Client: A proline in one of the target's loops nestles against the second helix of my 79-residue minibinder. The target is an excisionase family DNA binding domain-containing protein from Atopobium, or possibly one domain of it.

Target sequence: MDEKTPTQKRKLVAPDGPLLITTRQAARYLGIGEEKVRELTEQRYNPLPCVRLPNAKYPYYTKETLYAYIQKLALASTHTK

Starting binder: SEEERREAYRLIKASARRVAEVMGFSKEKERELFRRAYRIYASAYREIIRQLKNNGISEEKAKEAFYYYVLQYLAEISQ

Folding the sequences together gives this model.
Amino acid sequence: MDEKTPTQKRKLVAPDGPLLITTRQAARYLGIGEEKVRELTEQRYNPLPCVRLPNAKYPYYTKETLYAYIQKLALASTHTK
Amino acid sequence: SEEERREAYRLIKASARRVAEVMGFSKEKERELFRRAYRIYASAYREIIRQLKNNGISEEKAKEAFYYYVLQYLAEISQ
């Protein structure tokens, strides 16, 4: 019974999955804790980029921004000059 | 700004049309869904696109993300 709606819902989702992801999903993608994602987002310098949406209490992310953030951190530690 | 409003209008309208098409809703329901999403998201469009572009996301991809986010919202409230 409940499975009859998955086809309709699949038609309403981006082909590669959700483009904007939650803190929980971001933590899973990065392999770190949700609290760490929040800490990185709230830190004063070099915060983890996020998107603030209406009707959302918590920030959203994209896989692209998470990947770019990690790459920037890696480059910064090797590009000290 | 007027160009951004026009684009937000277009994307939100497309989201409402798509939900109505998939769910088999009437034109009246489609218009109701559009109005609800427009009230919430039209004013947020510029800021959402700006945030995504500042994070290296192309404008085209940022618009796509906005479209699907509104689409998901409409699907949720129409259940």

How do they meet?

Consultant: Every structure and binding effect here is inferred by computation, not observed. That proline is target Pro54, and binder helix 2 follows its loop from Val51 onward. Helix 1 rests on target Gln8, Lys11 and Leu12, while helix 3 covers a nonpolar patch including target Leu19 and Leu20. This binder is our first working design.

Client: Hypothetically, would Q51F with I57L make it worse at binding or better?

Consultant: Worse, by prediction. Binder Gln51 lies against target Val51 and hydrogen-bonds to the Arg52 backbone, while binder Ile57 touches target Glu64. A phenylalanine side chain cannot make that bond, a plausible cost, though this design has no reliable pose.

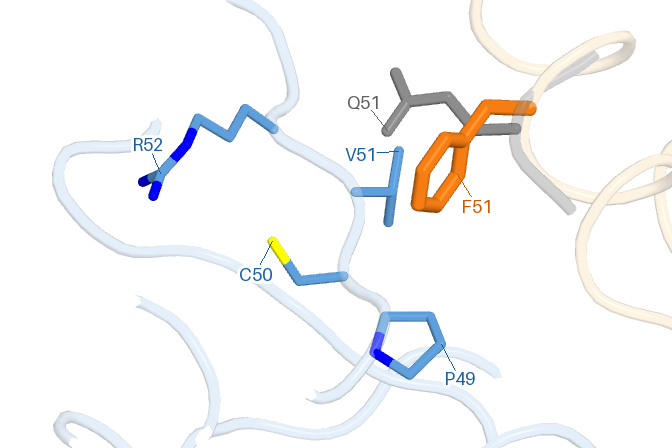
Q51F beside target Val51 and Arg52, with the old side chain gray, the new one orange and target residues blue. Here and below, any dashes link polar atoms that lie close in one sampled model; a bond that most other predictions lack is treated as absent in the text.

Client: If a design with V19Y, V22Y and Y68F were made, would it lose grip?

Consultant: Yes, its grip is expected to loosen. Binder Val22 fits against target Gln8, Lys11 and Leu12, binder Val19 grazes that leucine, and binder Tyr68 covers target Val13 and Ala14. Tyrosines may crowd the helix 1 contact, but their placement is uncertain.

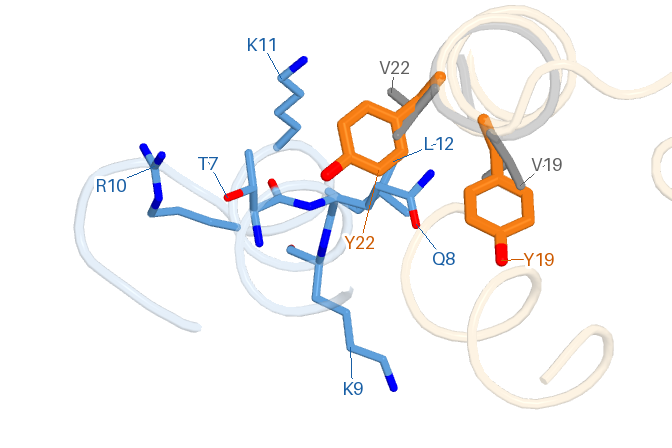
V19Y and V22Y, overlaid on the earlier pose, near target Gln8, Lys11 and Leu12.

Client: Does S15A compromise recognition of the target?

Consultant: No, predicted recognition is about the same. Binder Ser15 has no stable target contact to lose, though the alanine design cannot be placed with confidence. We keep the starting sequence.

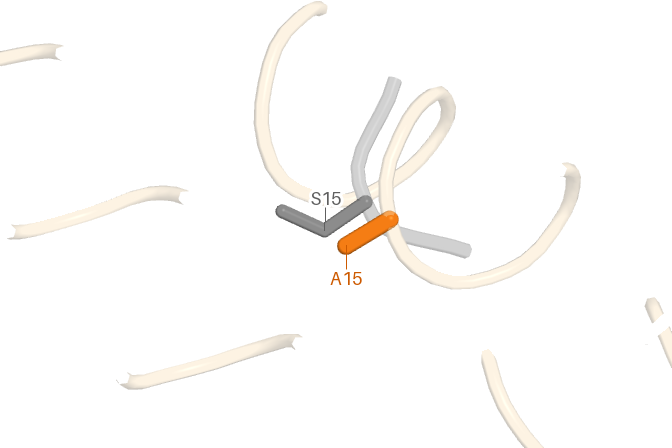
S15A, with no target residue near enough to draw.

Client: What's the likely effect of M23F with N55Q?

Consultant: Likely a large gain in binding. Binder Met23 only brushes target Gln8 and Leu12, whereas Phe23 packs against Leu12. Binder Asn55 rests on target Thr65; the longer Gln55 hydrogen-bonds to it and to the target's Cys50 backbone, and touches Pro49. Binder Ala65 also reaches target Leu20. Either mutation could drive the gain, and both enter the working design.

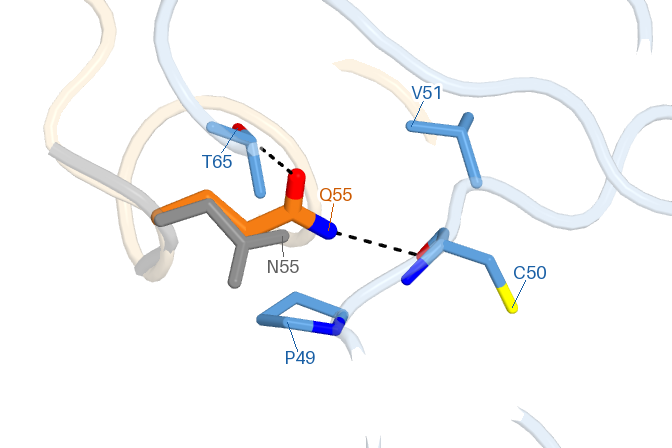
N55Q beside target Pro49, Cys50 and Thr65.

Client: What happens to binding with F23M, Q55N and A65Q?

Consultant: It likely goes down sharply. This undoes both recent mutations and puts a larger, polar side chain where binder Ala65 meets target Leu19 and Leu20. Leucines offer an amide no hydrogen-bond partner, but there is no dependable pose, and I cannot separate that cost from the reversions.

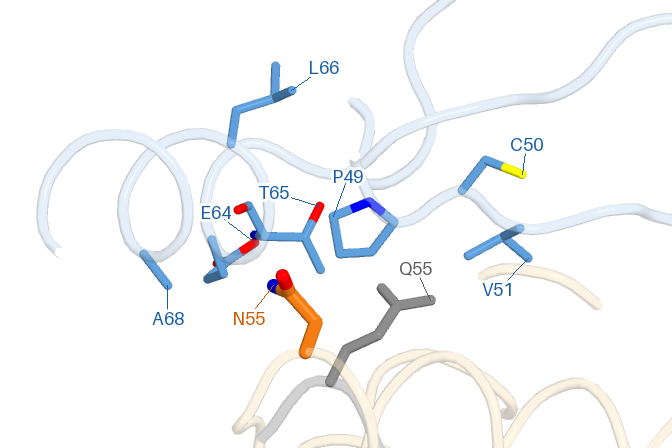
Q55N near target Pro49, Cys50, Val51 and Thr65.

Client: Is binding preserved, improved or reduced following I40R and K61V?

Consultant: Reduced, in the model. Binder Ile40 touches target Pro54 and Asn55, but Arg40 keeps only the asparagine. Valine cannot replace binder Lys61's salt bridge to target Glu64, and binder Gln55 loses its bond to target Thr65. Any of these losses might contribute.

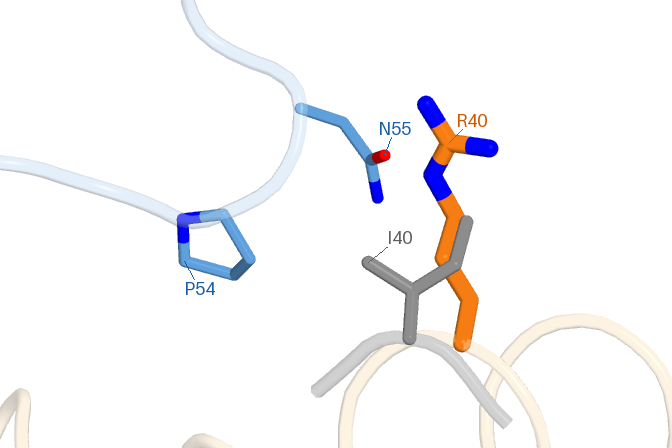
I40R next to target Pro54 and Asn55.

Client: Would V22I, A44Y and Q51F together make binding worse or better?

Consultant: Far worse, as predicted, with no trustworthy pose. Each enlarges a residue already in contact: binder Val22 on the target helix around Leu12, Ala44 on target Pro54, and Gln51 on target Val51 and Arg52. Crowding and loss of the glutamine's hydrogen bond are reasonable suspects.

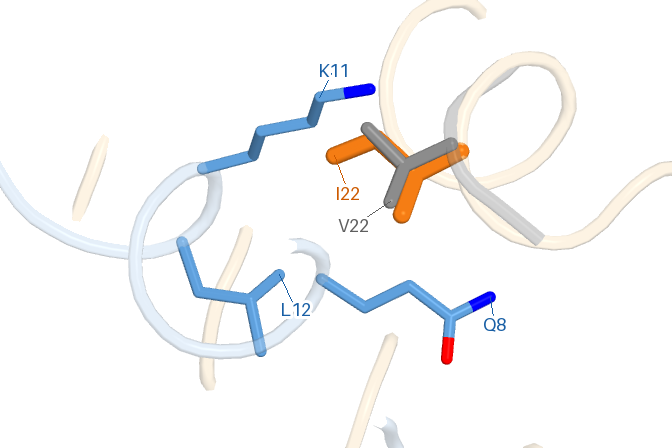
V22I beside target Gln8, Lys11 and Leu12.

Client: Would a design with Q51F and Q55N lose grip?

Consultant: Yes, its predicted grip loosens greatly. Binder Gln51 and Gln55 bond to the target backbone at Arg52 and Cys50, respectively. Removing one amide and shortening the other's reach may release that loop, although the new arrangement is unresolved.

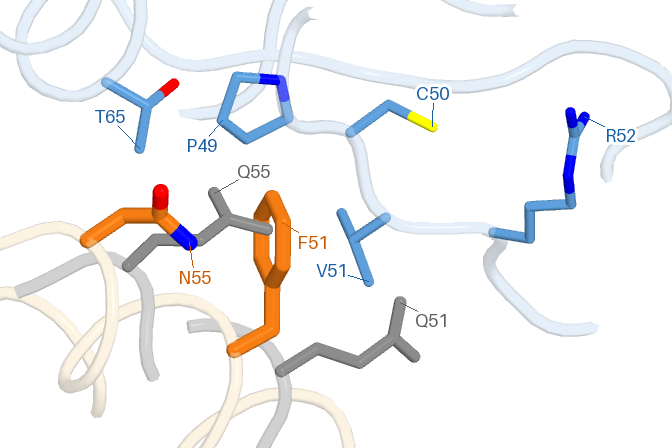
Q51F and Q55N along target Pro49 to Arg52, with Thr65.

Client: Do R18K, Q51H and Y73F compromise recognition?

Consultant: Yes, modelled recognition suffers. Binder His51 stays on target Val51 but trades the Arg52 backbone bond for one to Cys50, and binder Val22 loses its hold on target Gln8. Binder positions 18 and 73 only skim the target, before and after. Histidine may be an imperfect substitute for glutamine, though it isn't tested alone.

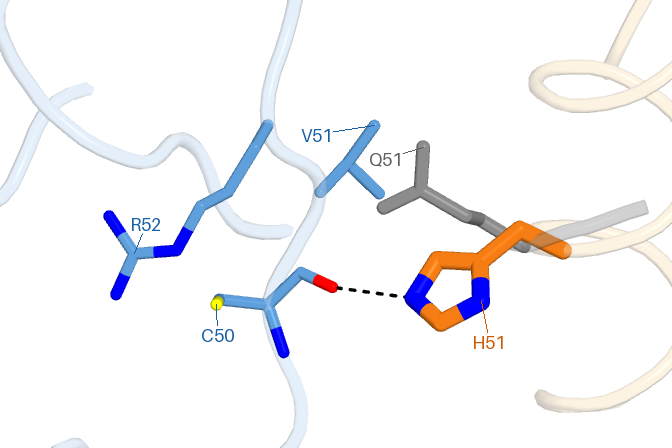
Q51H beside target Cys50, Val51 and Arg52.

Client: What's the likely effect of F66L?

Consultant: Likely a gain in binding. Neither side chain at binder position 66 touches the target steadily, but binder Gln72 now packs against target Leu12 and bonds to its backbone. Perhaps the smaller leucine lets helix 3 settle differently. F66L joins the working design.

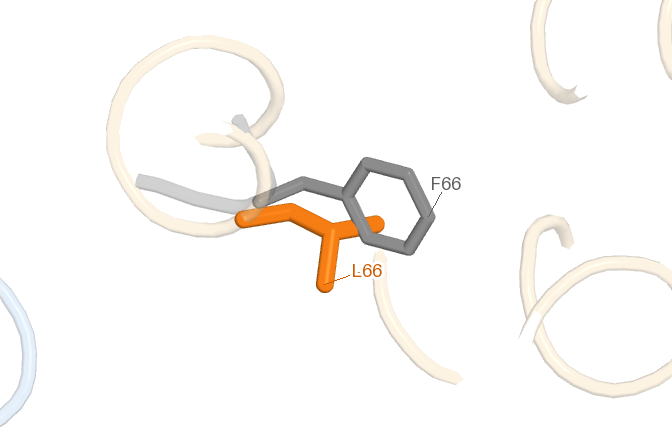
F66L, with no target residue close enough to show.

Client: What happens to binding with Q55N alone?

Consultant: It likely goes down. Binder Asn55 still bonds to target Cys50 and Thr65, but leans on Val51 instead of Pro49. Binder Val22 slips off target Leu12, and binder Ala65 off target Leu20. In this setting, the shorter side chain may keep its bonds at the expense of packing elsewhere.

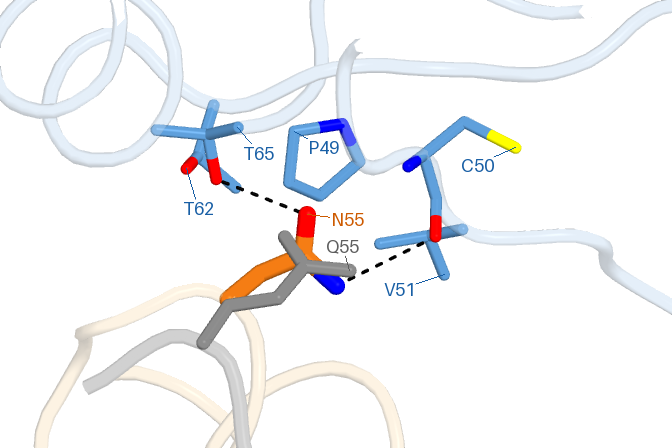
Q55N among target Pro49, Cys50, Val51, Thr62 and Thr65.

Client: Is binding preserved, improved or reduced when Q55N comes with V70L and Y73F?

Consultant: Improved, by prediction, and all three enter the working design. Here binder Asn55 keeps target Pro49 and the Cys50 backbone bond. Its bond to target Thr65 goes, but binder Ile57 now packs there. Binder Gln72 stops packing against target Leu12.

Binder position 70 makes no steady contact either way, and 73 still just grazes target Asn55, so the contacts don't fully explain the gain. Since Q55N alone fares worse, V70L, Y73F or both presumably compensate, perhaps through the binder's own packing.

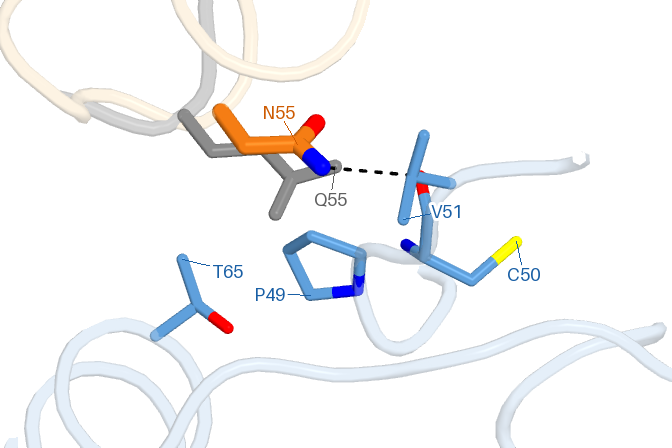
Q55N facing target Pro49, Cys50, Val51 and Thr65.

Client: Hypothetically, would I40Q, K61H and A65W make binding worse or better?

Consultant: Far worse, in the model. Binder Gln40 gives up target Pro54 for a backbone hydrogen bond with target Asn55, and binder position 61 shifts its faint contact from target Glu64 to Leu19. Binder Trp65 adds target Leu53 to the leucines alanine touches, but binder Tyr41, Ile48 and Gln51 lose their packing on target Pro54, Leu53 and Val51, respectively. Despite new contacts elsewhere, the bulky ring may be displacing helix 2.

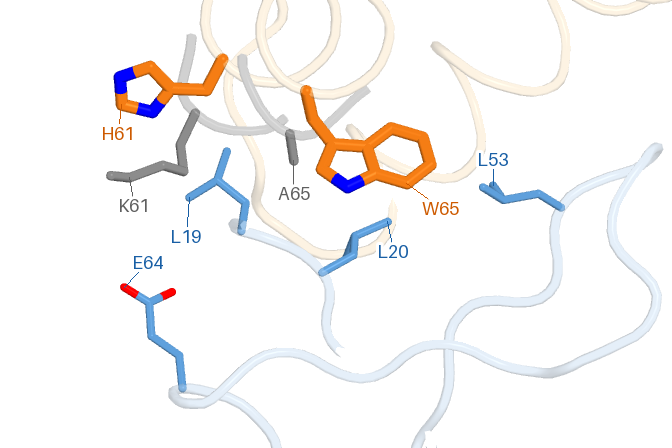
A65W and K61H near target Leu19, Leu20, Leu53 and Glu64.

Client: If I57L were made alone, would the binder lose grip?

Consultant: No, its expected grip stays about the same. Binder Leu57 keeps target Thr62 and swaps Thr65 for Glu64, while binder Leu52 replaces Ala65 against target Leu20. These exchanges and shifts around binder Asn55 seem to cancel out. The working design keeps Ile57.

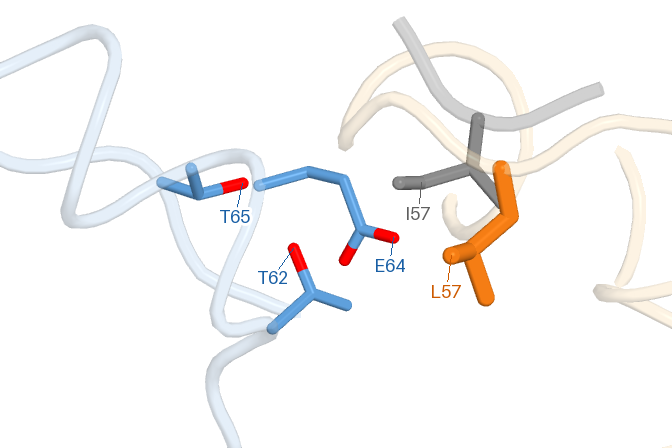
I57L beside target Thr62, Glu64 and Thr65.

Client: Does E64F in the binder compromise recognition?

Consultant: Yes, predicted recognition is badly compromised. Binder Glu64 lies against target Leu19, probably using its carbon stem, whereas phenylalanine hardly reaches it. Binder Ile57 also leaves target Thr65, although binder Lys61 regains its salt bridge to target Glu64. A more hydrophobic residue need not pack better, and the contacts only partly explain so large a loss.

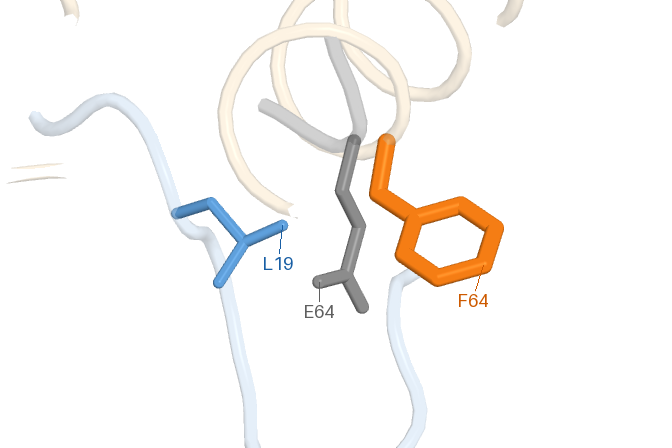
E64F next to target Leu19.

Client: What's the likely effect of E64Y, A65S and F73I?

Consultant: Likely a loss in binding. Binder Tyr64 retains target Leu19, but Ser65 loses target Leu20, and Ile73 drops the faint touch on target Asn55. Binder Ile57 and Lys61 gain contacts with target Glu64, apparently not enough. Serine's hydroxyl may suit the leucine patch poorly, though its effect isn't isolated.

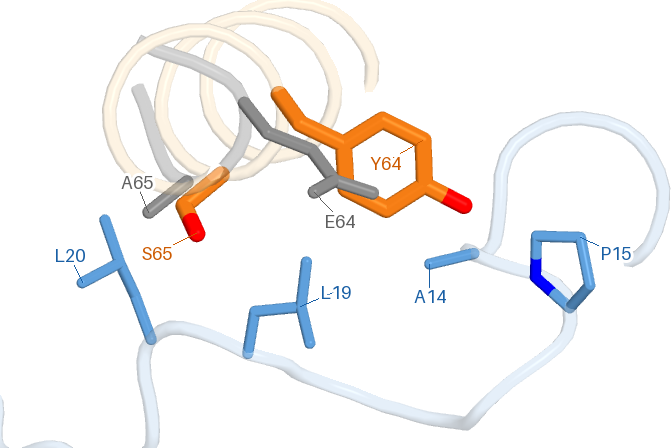
A65S and E64Y near target Ala14, Pro15, Leu19 and Leu20.

Client: Which design comes out best?

Consultant: The one carrying M23F, F66L, V70L and Y73F, with binder position 55 back to asparagine. It is predicted to bind far better than the start, with a confidently modelled interface.

Final binder: SEEERREAYRLIKASARRVAEVFGFSKEKERELFRRAYRIYASAYREIIRQLKNNGISEEKAKEALYYYLLQFLAEISQ

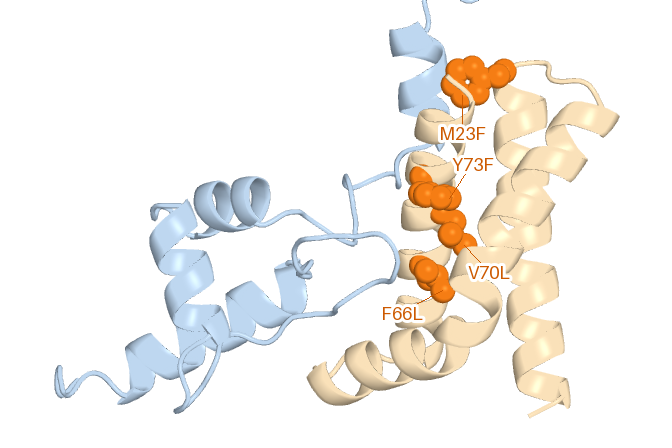
The final complex, with the target pale blue, the binder pale orange and side chains that differ from the start as orange spheres.

Client: So what does this target want from a binder?

Consultant: The predictions favor nonpolar cover for target Leu12, supplied by binder Val19, Val22, Phe23, Tyr68 and Leu71, and for target Pro54, supplied by binder Ile40, Tyr41, Ala44 and Ile48. Over target Leu19 and Leu20, they favor binder Glu64, a small Ala65 and aromatic Tyr69.

They also favor amides that can bond to the target backbone: binder Gln51 to target Arg52, Gln72 to target Leu12, and position 55 to target Cys50, as glutamine or asparagine depending on the rest of the binder. Leucine at binder position 66 appears to help indirectly, and 57 accepts isoleucine or leucine.

They disfavor phenylalanine at binder position 64. Designs that replace binder Ile40, Gln51 or Ala65, or enlarge Val22 or Ala44, also fare worse, though those warnings all come from combined mutations.